# A nanobody against a DUF1883 protein from Alkalicoccus

A tyrosine on the target's last strand offers a binder both an aromatic ring and a hydrogen-bonding backbone. The target is a DUF1883 domain-containing protein from Alkalicoccus, and the binder is a nanobody. All structures and outcomes here are computed, and none has been checked by experiment.

Target sequence: MAQKQLYRYLREGDTLEVDADDEVQVYLMDLTNFRKYQSSQSFFRYGGKITRSPSRIKVPKTGPWYIVVNSSEHRKKPVHYTISFI

Starting nanobody: QVQLQESGGGLVQAGGSLRLSCTASGRTFSLNVMGWFRQAPGKDREFVAAIELNGNLADNAGSVKGRFTISRDNAKNTVYLQMNSLKPEDTAVYYCAAGRALFSTRPSAFDYWGQGTQVTVSS

A model of the two together, with the target as the first chain:
Amino acid sequence: MAQKQLYRYLREGDTLEVDADDEVQVYLMDLTNFRKYQSSQSFFRYGGKITRSPSRIKVPKTGPWYIVVNSSEHRKKPVHYTISFI
Amino acid sequence: QVQLQESGGGLVQAGGSLRLSCTASGRTFSLNVMGWFRQAPGKDREFVAAIELNGNLADNAGSVKGRFTISRDNAKNTVYLQMNSLKPEDTAVYYCAAGRALFSTRPSAFDYWGQGTQVTVSS
């Protein structure tokens, strides 16, 4: 499975909108939890599996954040998605 | 207010390589994503690869995974598509696209498009 991430300084109340035509995972994590995630430790995240479109993830606190996108690399039909700030 | 200029297409034998380039000009500071789409005759335009301009996110269509690599040179406002191990089914017009979305694999989310460059892969 492909794992991709963005690192952005975000402000409380910023909202990510995810629009996908099938299953995709989008996590929002602070640095502490991203380190835990990379180390296969128990971690906390916002967002998750996107099962409705559009879905929204609100930034809960001003600071640096990681946005992690997971999609299946083994599907014959590609999953198309858009991630935007609204 | 953004113009995209593509280059690097052509005719190549199966197993060969090509590198496509796309340079953005104009008001490029608003762009967050650039990518490549392709359209073979009689088919819908399909996603090939996209790269986020201000971070590490890149994604590729499964059909080109391991063979095509998207990269960027922000100093030149240019993205590249390195195409290796080319197959006849890669034959298509390749379009560069740019958008304001944080990231997308959908054509509808790209605001600006190049004119396209033909890639033809012979057996």

Numbering runs sequentially along each chain, without an antibody scheme. Initially, the nanobody's CDR3 loop pairs with the target strand at Tyr81 and Ile83, while CDR2 lies near target Lys4, Leu6 and Arg8. Each round mutates the best nanobody so far, called the template, and is compared with it.

## CDR3 and the Tyr81 strand

Problem 1: What happens when Leu102 in CDR3 changes to Ile?

Solution: Predicted affinity is about level, and the template stays. Both residues keep a backbone hydrogen bond with target Ile83 and touch Ile83 and Phe85. Ile trades target Leu6 for Ser84, so this greasy patch seems to accept either shape.

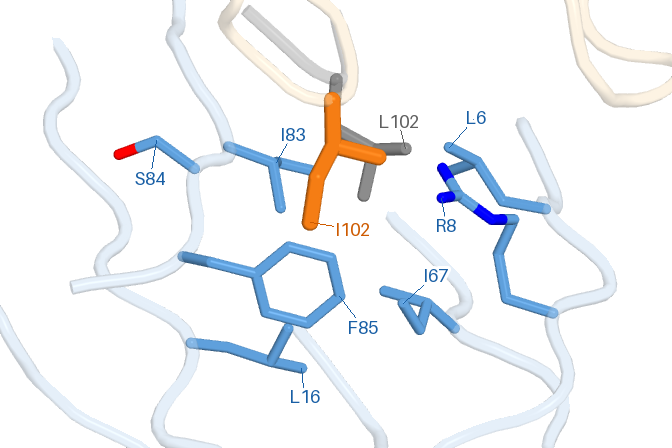
Leu102 to Ile, with the old side chain gray, the new one orange, and target residues including Leu6, Ile83 and Phe85 blue. Dashes in these pictures mark polar contacts in a single prediction; only those that persist from model to model count as bonds in the text.

Problem 2: How does Thr105 to Val, also in CDR3, fare?

Solution: Predicted affinity is far lower, and Val is dropped. Thr105 hydrogen-bonds to target His80 and the Tyr81 backbone, whereas the mutant cannot be placed reliably. Val has a similar shape but no hydroxyl, suggesting that this group anchors the loop.

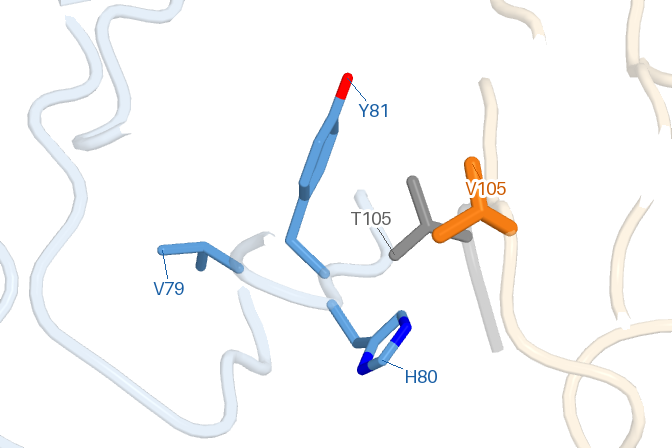
Thr105 to Val beside target Val79, His80 and Tyr81.

Problem 3: What follows from Phe103 to Leu in CDR3?

Solution: Predicted affinity is higher, and Leu103 enters the template. Like Phe, it rests against target Tyr81 and shares a backbone hydrogen bond with Ile83. Nanobody Thr105 loses its bond to target His80, so the contacts do not explain the gain.

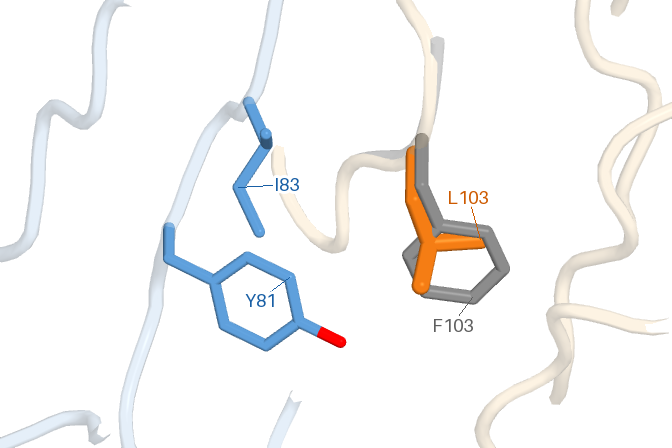
Phe103 to Leu with target Tyr81 and Ile83.

## CDR2 and CDR3 across the site

Problem 4: What comes of Leu57 to Trp in CDR2 with Arg106 to Asn in CDR3?

Solution: The pair has lower predicted affinity and is discarded. Leu57 touches target Lys4, Gln5, Leu6 and Val69, but Trp reaches only Lys4 and Gln5. Short, neutral Asn gives up the arginine's salt bridge to target Asp19 and merely grazes the strand. Either loss could be responsible.

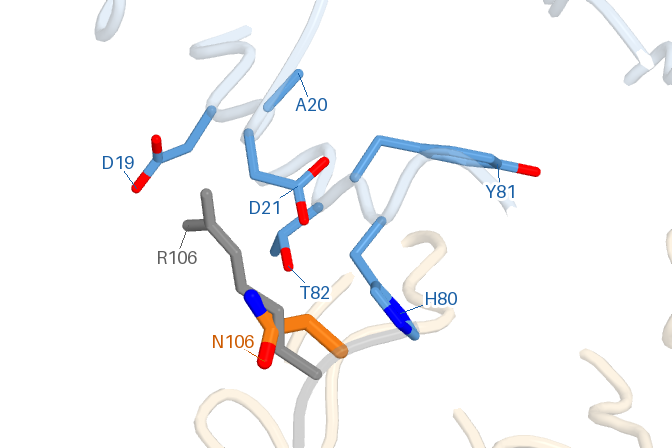
Arg106 to Asn near target Asp19, His80 and Tyr81.

Problem 5: What if CDR2 takes both Leu57 to Asp and Asp59 to Phe?

Solution: Predicted affinity is lower, so neither is kept. Of the leucine's target contacts, Asp57 retains only Leu6. Phe59 lies against target Lys4, Gln5 and Leu6 but forfeits the aspartate's salt bridge to Lys4 and hydrogen bond to Tyr81. Charge and grease may both be misplaced.

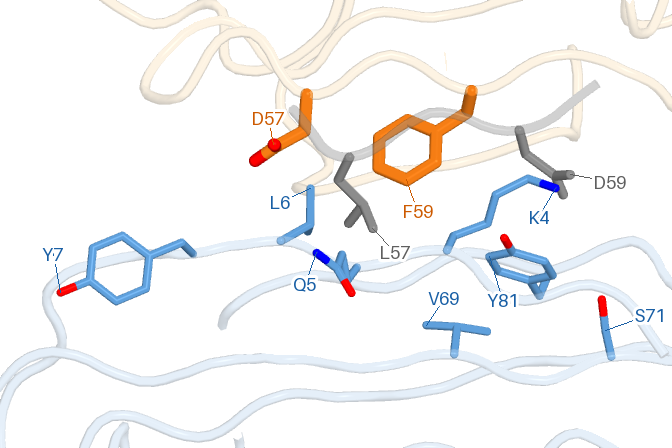
Leu57 to Asp and Asp59 to Phe around target Lys4, Leu6 and Tyr81.

Problem 6: How does the design respond to Asn56 to Phe in CDR2?

Solution: Its predicted affinity is lower, and Asn stays. Asn56 brushes target Gln5 and Leu6, and Phe brushes only Gln5. The ring apparently finds little to bury itself against.

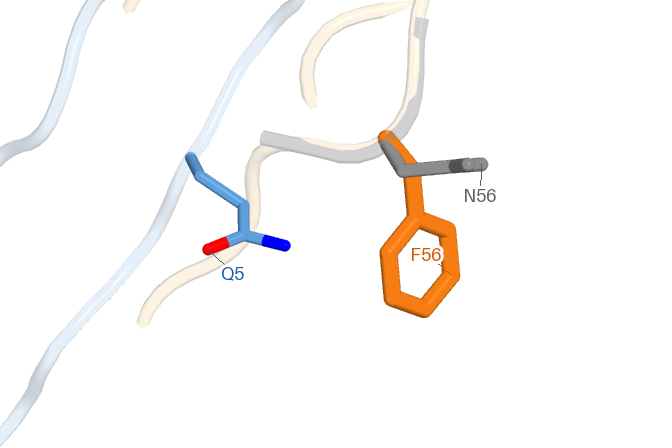
Asn56 to Phe near target Gln5.

Problem 7: With Leu103 in place, what does Thr105 to Val do?

Solution: Predicted affinity is again far lower, with no dependable placement, and Thr remains. In this template Thr105 has no hydrogen bond to target His80, which points to the hydroxyl's bond with the Tyr81 backbone as the important one.

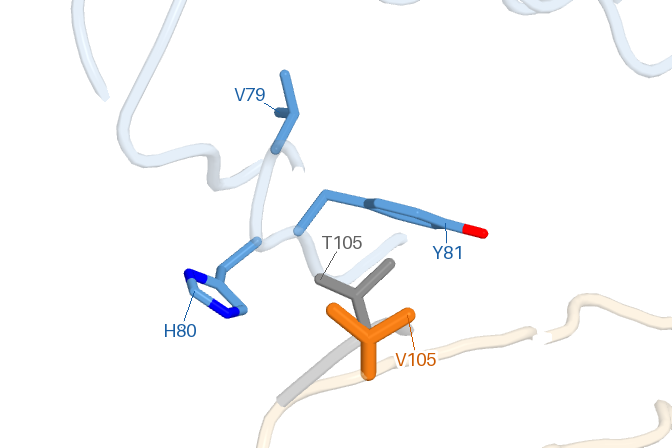
Thr105 to Val next to target His80 and Tyr81.

Problem 8: What is the effect of Asn54 to Ile in CDR2 plus Leu103 to Phe?

Solution: Lower predicted affinity rules out the pair. Neither residue at 54 touches the target consistently, and Phe103 keeps the leucine's contacts with target Tyr81 and Ile83. Undoing round 3 could account for the drop, though Ile54 may contribute.

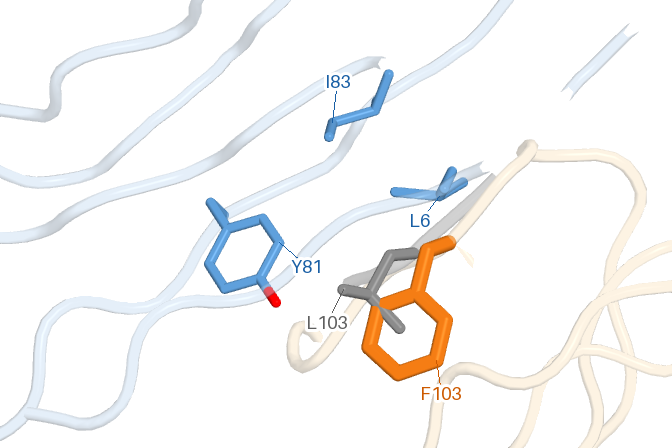
Leu103 to Phe among target Leu6, Tyr81 and Ile83.

Problem 9: How does Asn56 to His combine with Leu102 to Ile?

Solution: Predicted affinity comes out lower, leaving the template unchanged. His56 loses the asparagine's faint contacts, and Ile102 again swaps target Leu6 for Ser84. Since Ile102 alone made little difference on the starting design, His56 is the likelier cause.

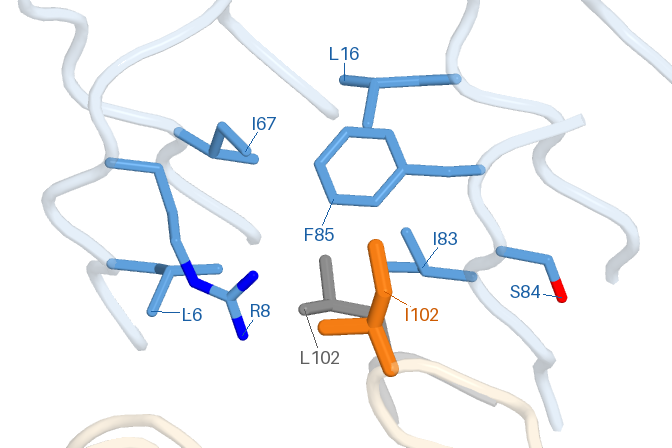
Leu102 to Ile facing target Leu6, Ile83, Ser84 and Phe85.

Problem 10: What does Asp59 to Glu do in CDR2?

Solution: Predicted affinity hardly moves, and Asp is retained. Glu preserves the salt bridge to target Lys4 and the hydrogen bond to Tyr81, and adds a bond to Ser71. Either acid seems to serve, with no evident reward for the extra reach.

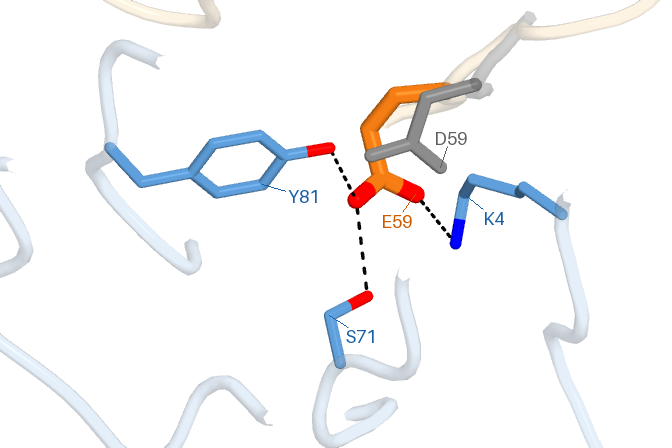
Asp59 to Glu with target Lys4, Ser71 and Tyr81.

Problem 11: What results from Gly55 to Ser together with Leu57 to Ile in CDR2?

Solution: Predicted affinity is higher, and both join the template. Gly55 only skims target Leu6, while Ser settles against it and hydrogen-bonds to the Tyr7 backbone. Ile57 keeps target Lys4 and Leu6 but leaves Gln5 and Val69. Nanobody Asn54 now reaches the target's Tyr7 backbone and Arg8. A closer grip on this strand may explain the gain, though neither mutation is isolated.

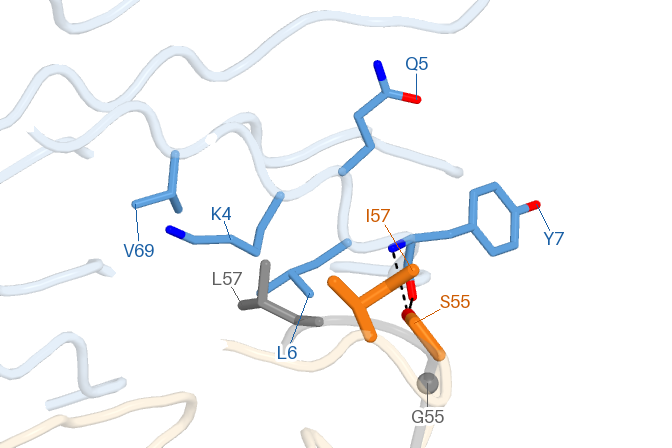
Gly55 to Ser and Leu57 to Ile along target Lys4, Leu6 and Tyr7.

Problem 12: Where do Ser55 to Arg and Thr105 to Tyr leave the design?

Solution: Its predicted affinity is far lower, and both are rejected. No credible complex emerges. Ser55 and Thr105 are small residues bonded to the target backbone, at Tyr7 and Tyr81 respectively, and either bulky replacement could crowd its strand.

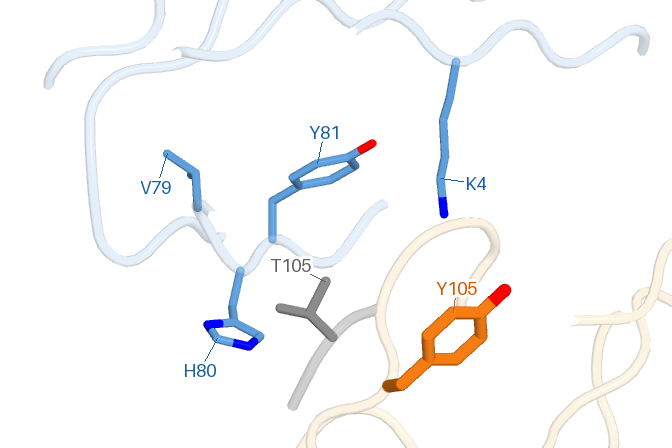
Thr105 to Tyr amid target Lys4, His80 and Tyr81.

Problem 13: What about Ala101 to Ser in CDR3?

Solution: Ala stays, because predicted affinity is lower with Ser. Both lie only loosely against target Thr82, Ile83 and Ser84, and nanobody Leu102 gains contact with target Arg8. The contacts give no clear reason for the loss.

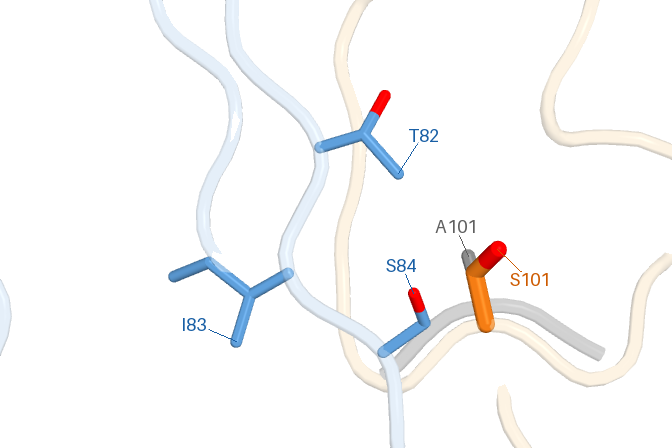
Ala101 to Ser near target Thr82, Ile83 and Ser84.

## The Tyr7 strand and the surroundings of Lys4

Problem 14: How does Asn56 to Ile fare on the current template?

Solution: Higher predicted affinity carries Ile56 forward. Asn has no lasting contact here, whereas Ile leans on target Tyr7 and pairs backbones with it. CDR2 rearranges: Ile57 moves from target Lys4 to Tyr7, Ala50 gains a backbone hydrogen bond to Lys4, and Asp59 exchanges its salt bridge for a bond to the target's Gln5 backbone. Branched Ile favors strand geometry, which may encourage the pairing.

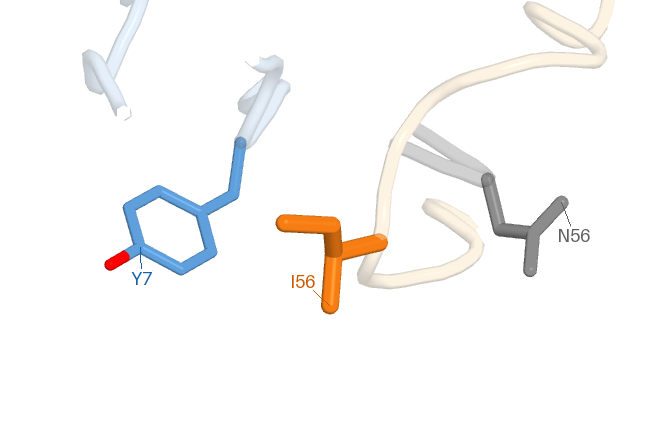
Asn56 to Ile at target Tyr7, with the old binder laid onto the new pose.

Problem 15: What happens with Ser55 to Trp and Ile56 to Glu?

Solution: Predicted affinity is far lower, and the template stands. The mutant has no trustworthy position on the target. Both original residues hydrogen-bond to the target's Tyr7 backbone, and bulk at 55 or charge at 56 could upset that fit.

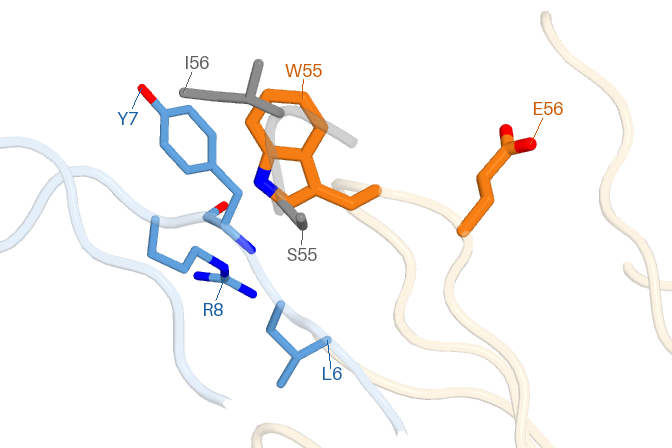
Ser55 to Trp and Ile56 to Glu by target Leu6, Tyr7 and Arg8.

Problem 16: What does Leu103 to Pro do?

Solution: It gives far lower predicted affinity and is set aside. Leu103 touches target Lys4 and Tyr81 and pairs with the Ile83 backbone, but the mutant's binding mode is unresolved. Proline lacks a backbone NH and constrains the chain, so it probably breaks the strand pairing.

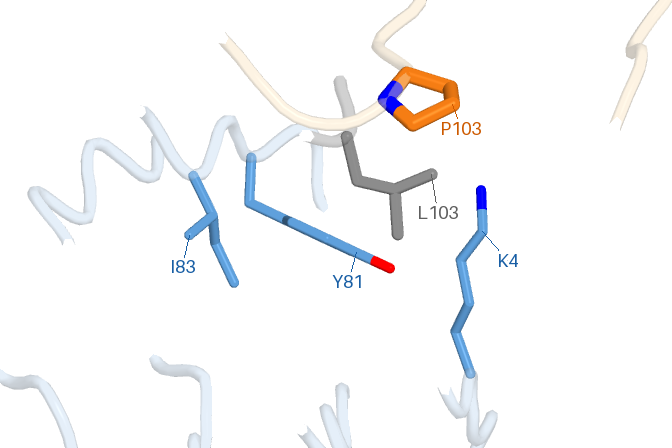
Leu103 to Pro near target Lys4, Tyr81 and Ile83.

Problem 17: How does Ala50 to Trp in CDR2 turn out?

Solution: Predicted affinity is lower, so Ala remains. Trp replaces the alanine's backbone bond to target Lys4 with side-chain contact and hydrogen-bonds to Tyr81. Meanwhile, nanobody Ile56 loses its hold on target Tyr7, and Asn32 its bond to target Arg8. The large ring may displace CDR2.

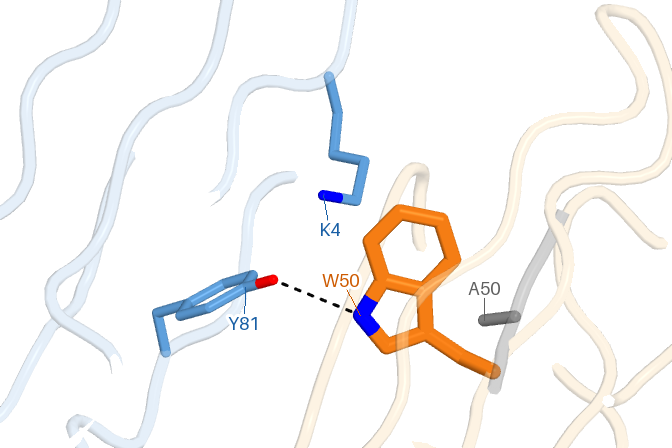
Ala50 to Trp with target Lys4 and Tyr81.

Problem 18: What is the result of Leu103 to Ile?

Solution: Predicted affinity is essentially unchanged, and Leu is kept. Ile maintains the contact with target Lys4 and the backbone bond with Ile83, while its side chain shifts from Tyr81 to Ile83. Either aliphatic shape appears to fit.

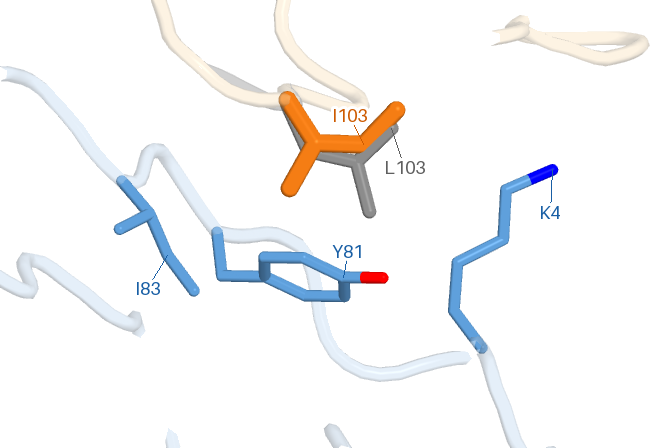
Leu103 to Ile between target Lys4, Tyr81 and Ile83.

## The whole interface

The best design comes from round 14 and carries Gly55 to Ser, Asn56 to Ile, Leu57 to Ile and Phe103 to Leu. Its predicted affinity is far higher than at the start, and its interface is modelled with confidence.

Final nanobody: QVQLQESGGGLVQAGGSLRLSCTASGRTFSLNVMGWFRQAPGKDREFVAAIELNSIIADNAGSVKGRFTISRDNAKNTVYLQMNSLKPEDTAVYYCAAGRALLSTRPSAFDYWGQGTQVTVSS

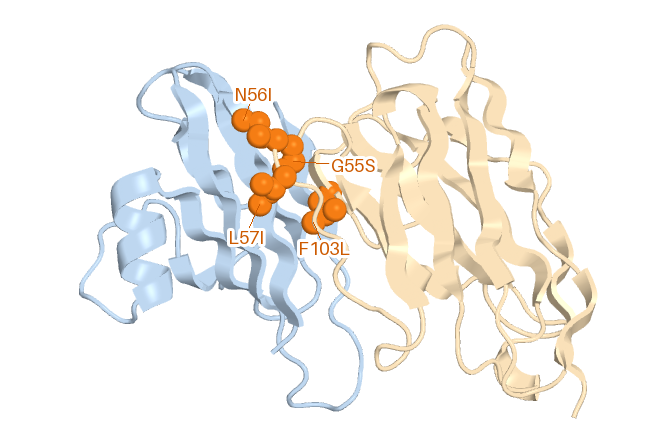
The final complex, with the target pale blue, the binder pale orange and side chains that differ from the start as orange spheres.

The predictions favor a binder that pairs with two target strands. Along target Tyr81 to Ile83, CDR3 does best with Thr105 and its hydroxyl, supported by Leu or Ile at 102 and 103. Nanobody Ser104 bonds to this strand too, and Arg106 forms a salt bridge with target Asp19, though neither is tested alone.

Along target Lys4 to Arg8, the predictions favor small residues at nanobody positions 50 and 55 and branched hydrophobic ones at 56 and 57. Nanobody Glu52, never varied, complements target Arg8, and either acid serves at 59 where tested.

They disfavor Val at 105, Pro or Phe at 103, Ser at 101, Trp at 50 and Phe at 56. Large residues at 55 and 105, and acids at 56 and 57, also look unfavorable, although they appear only in paired mutations.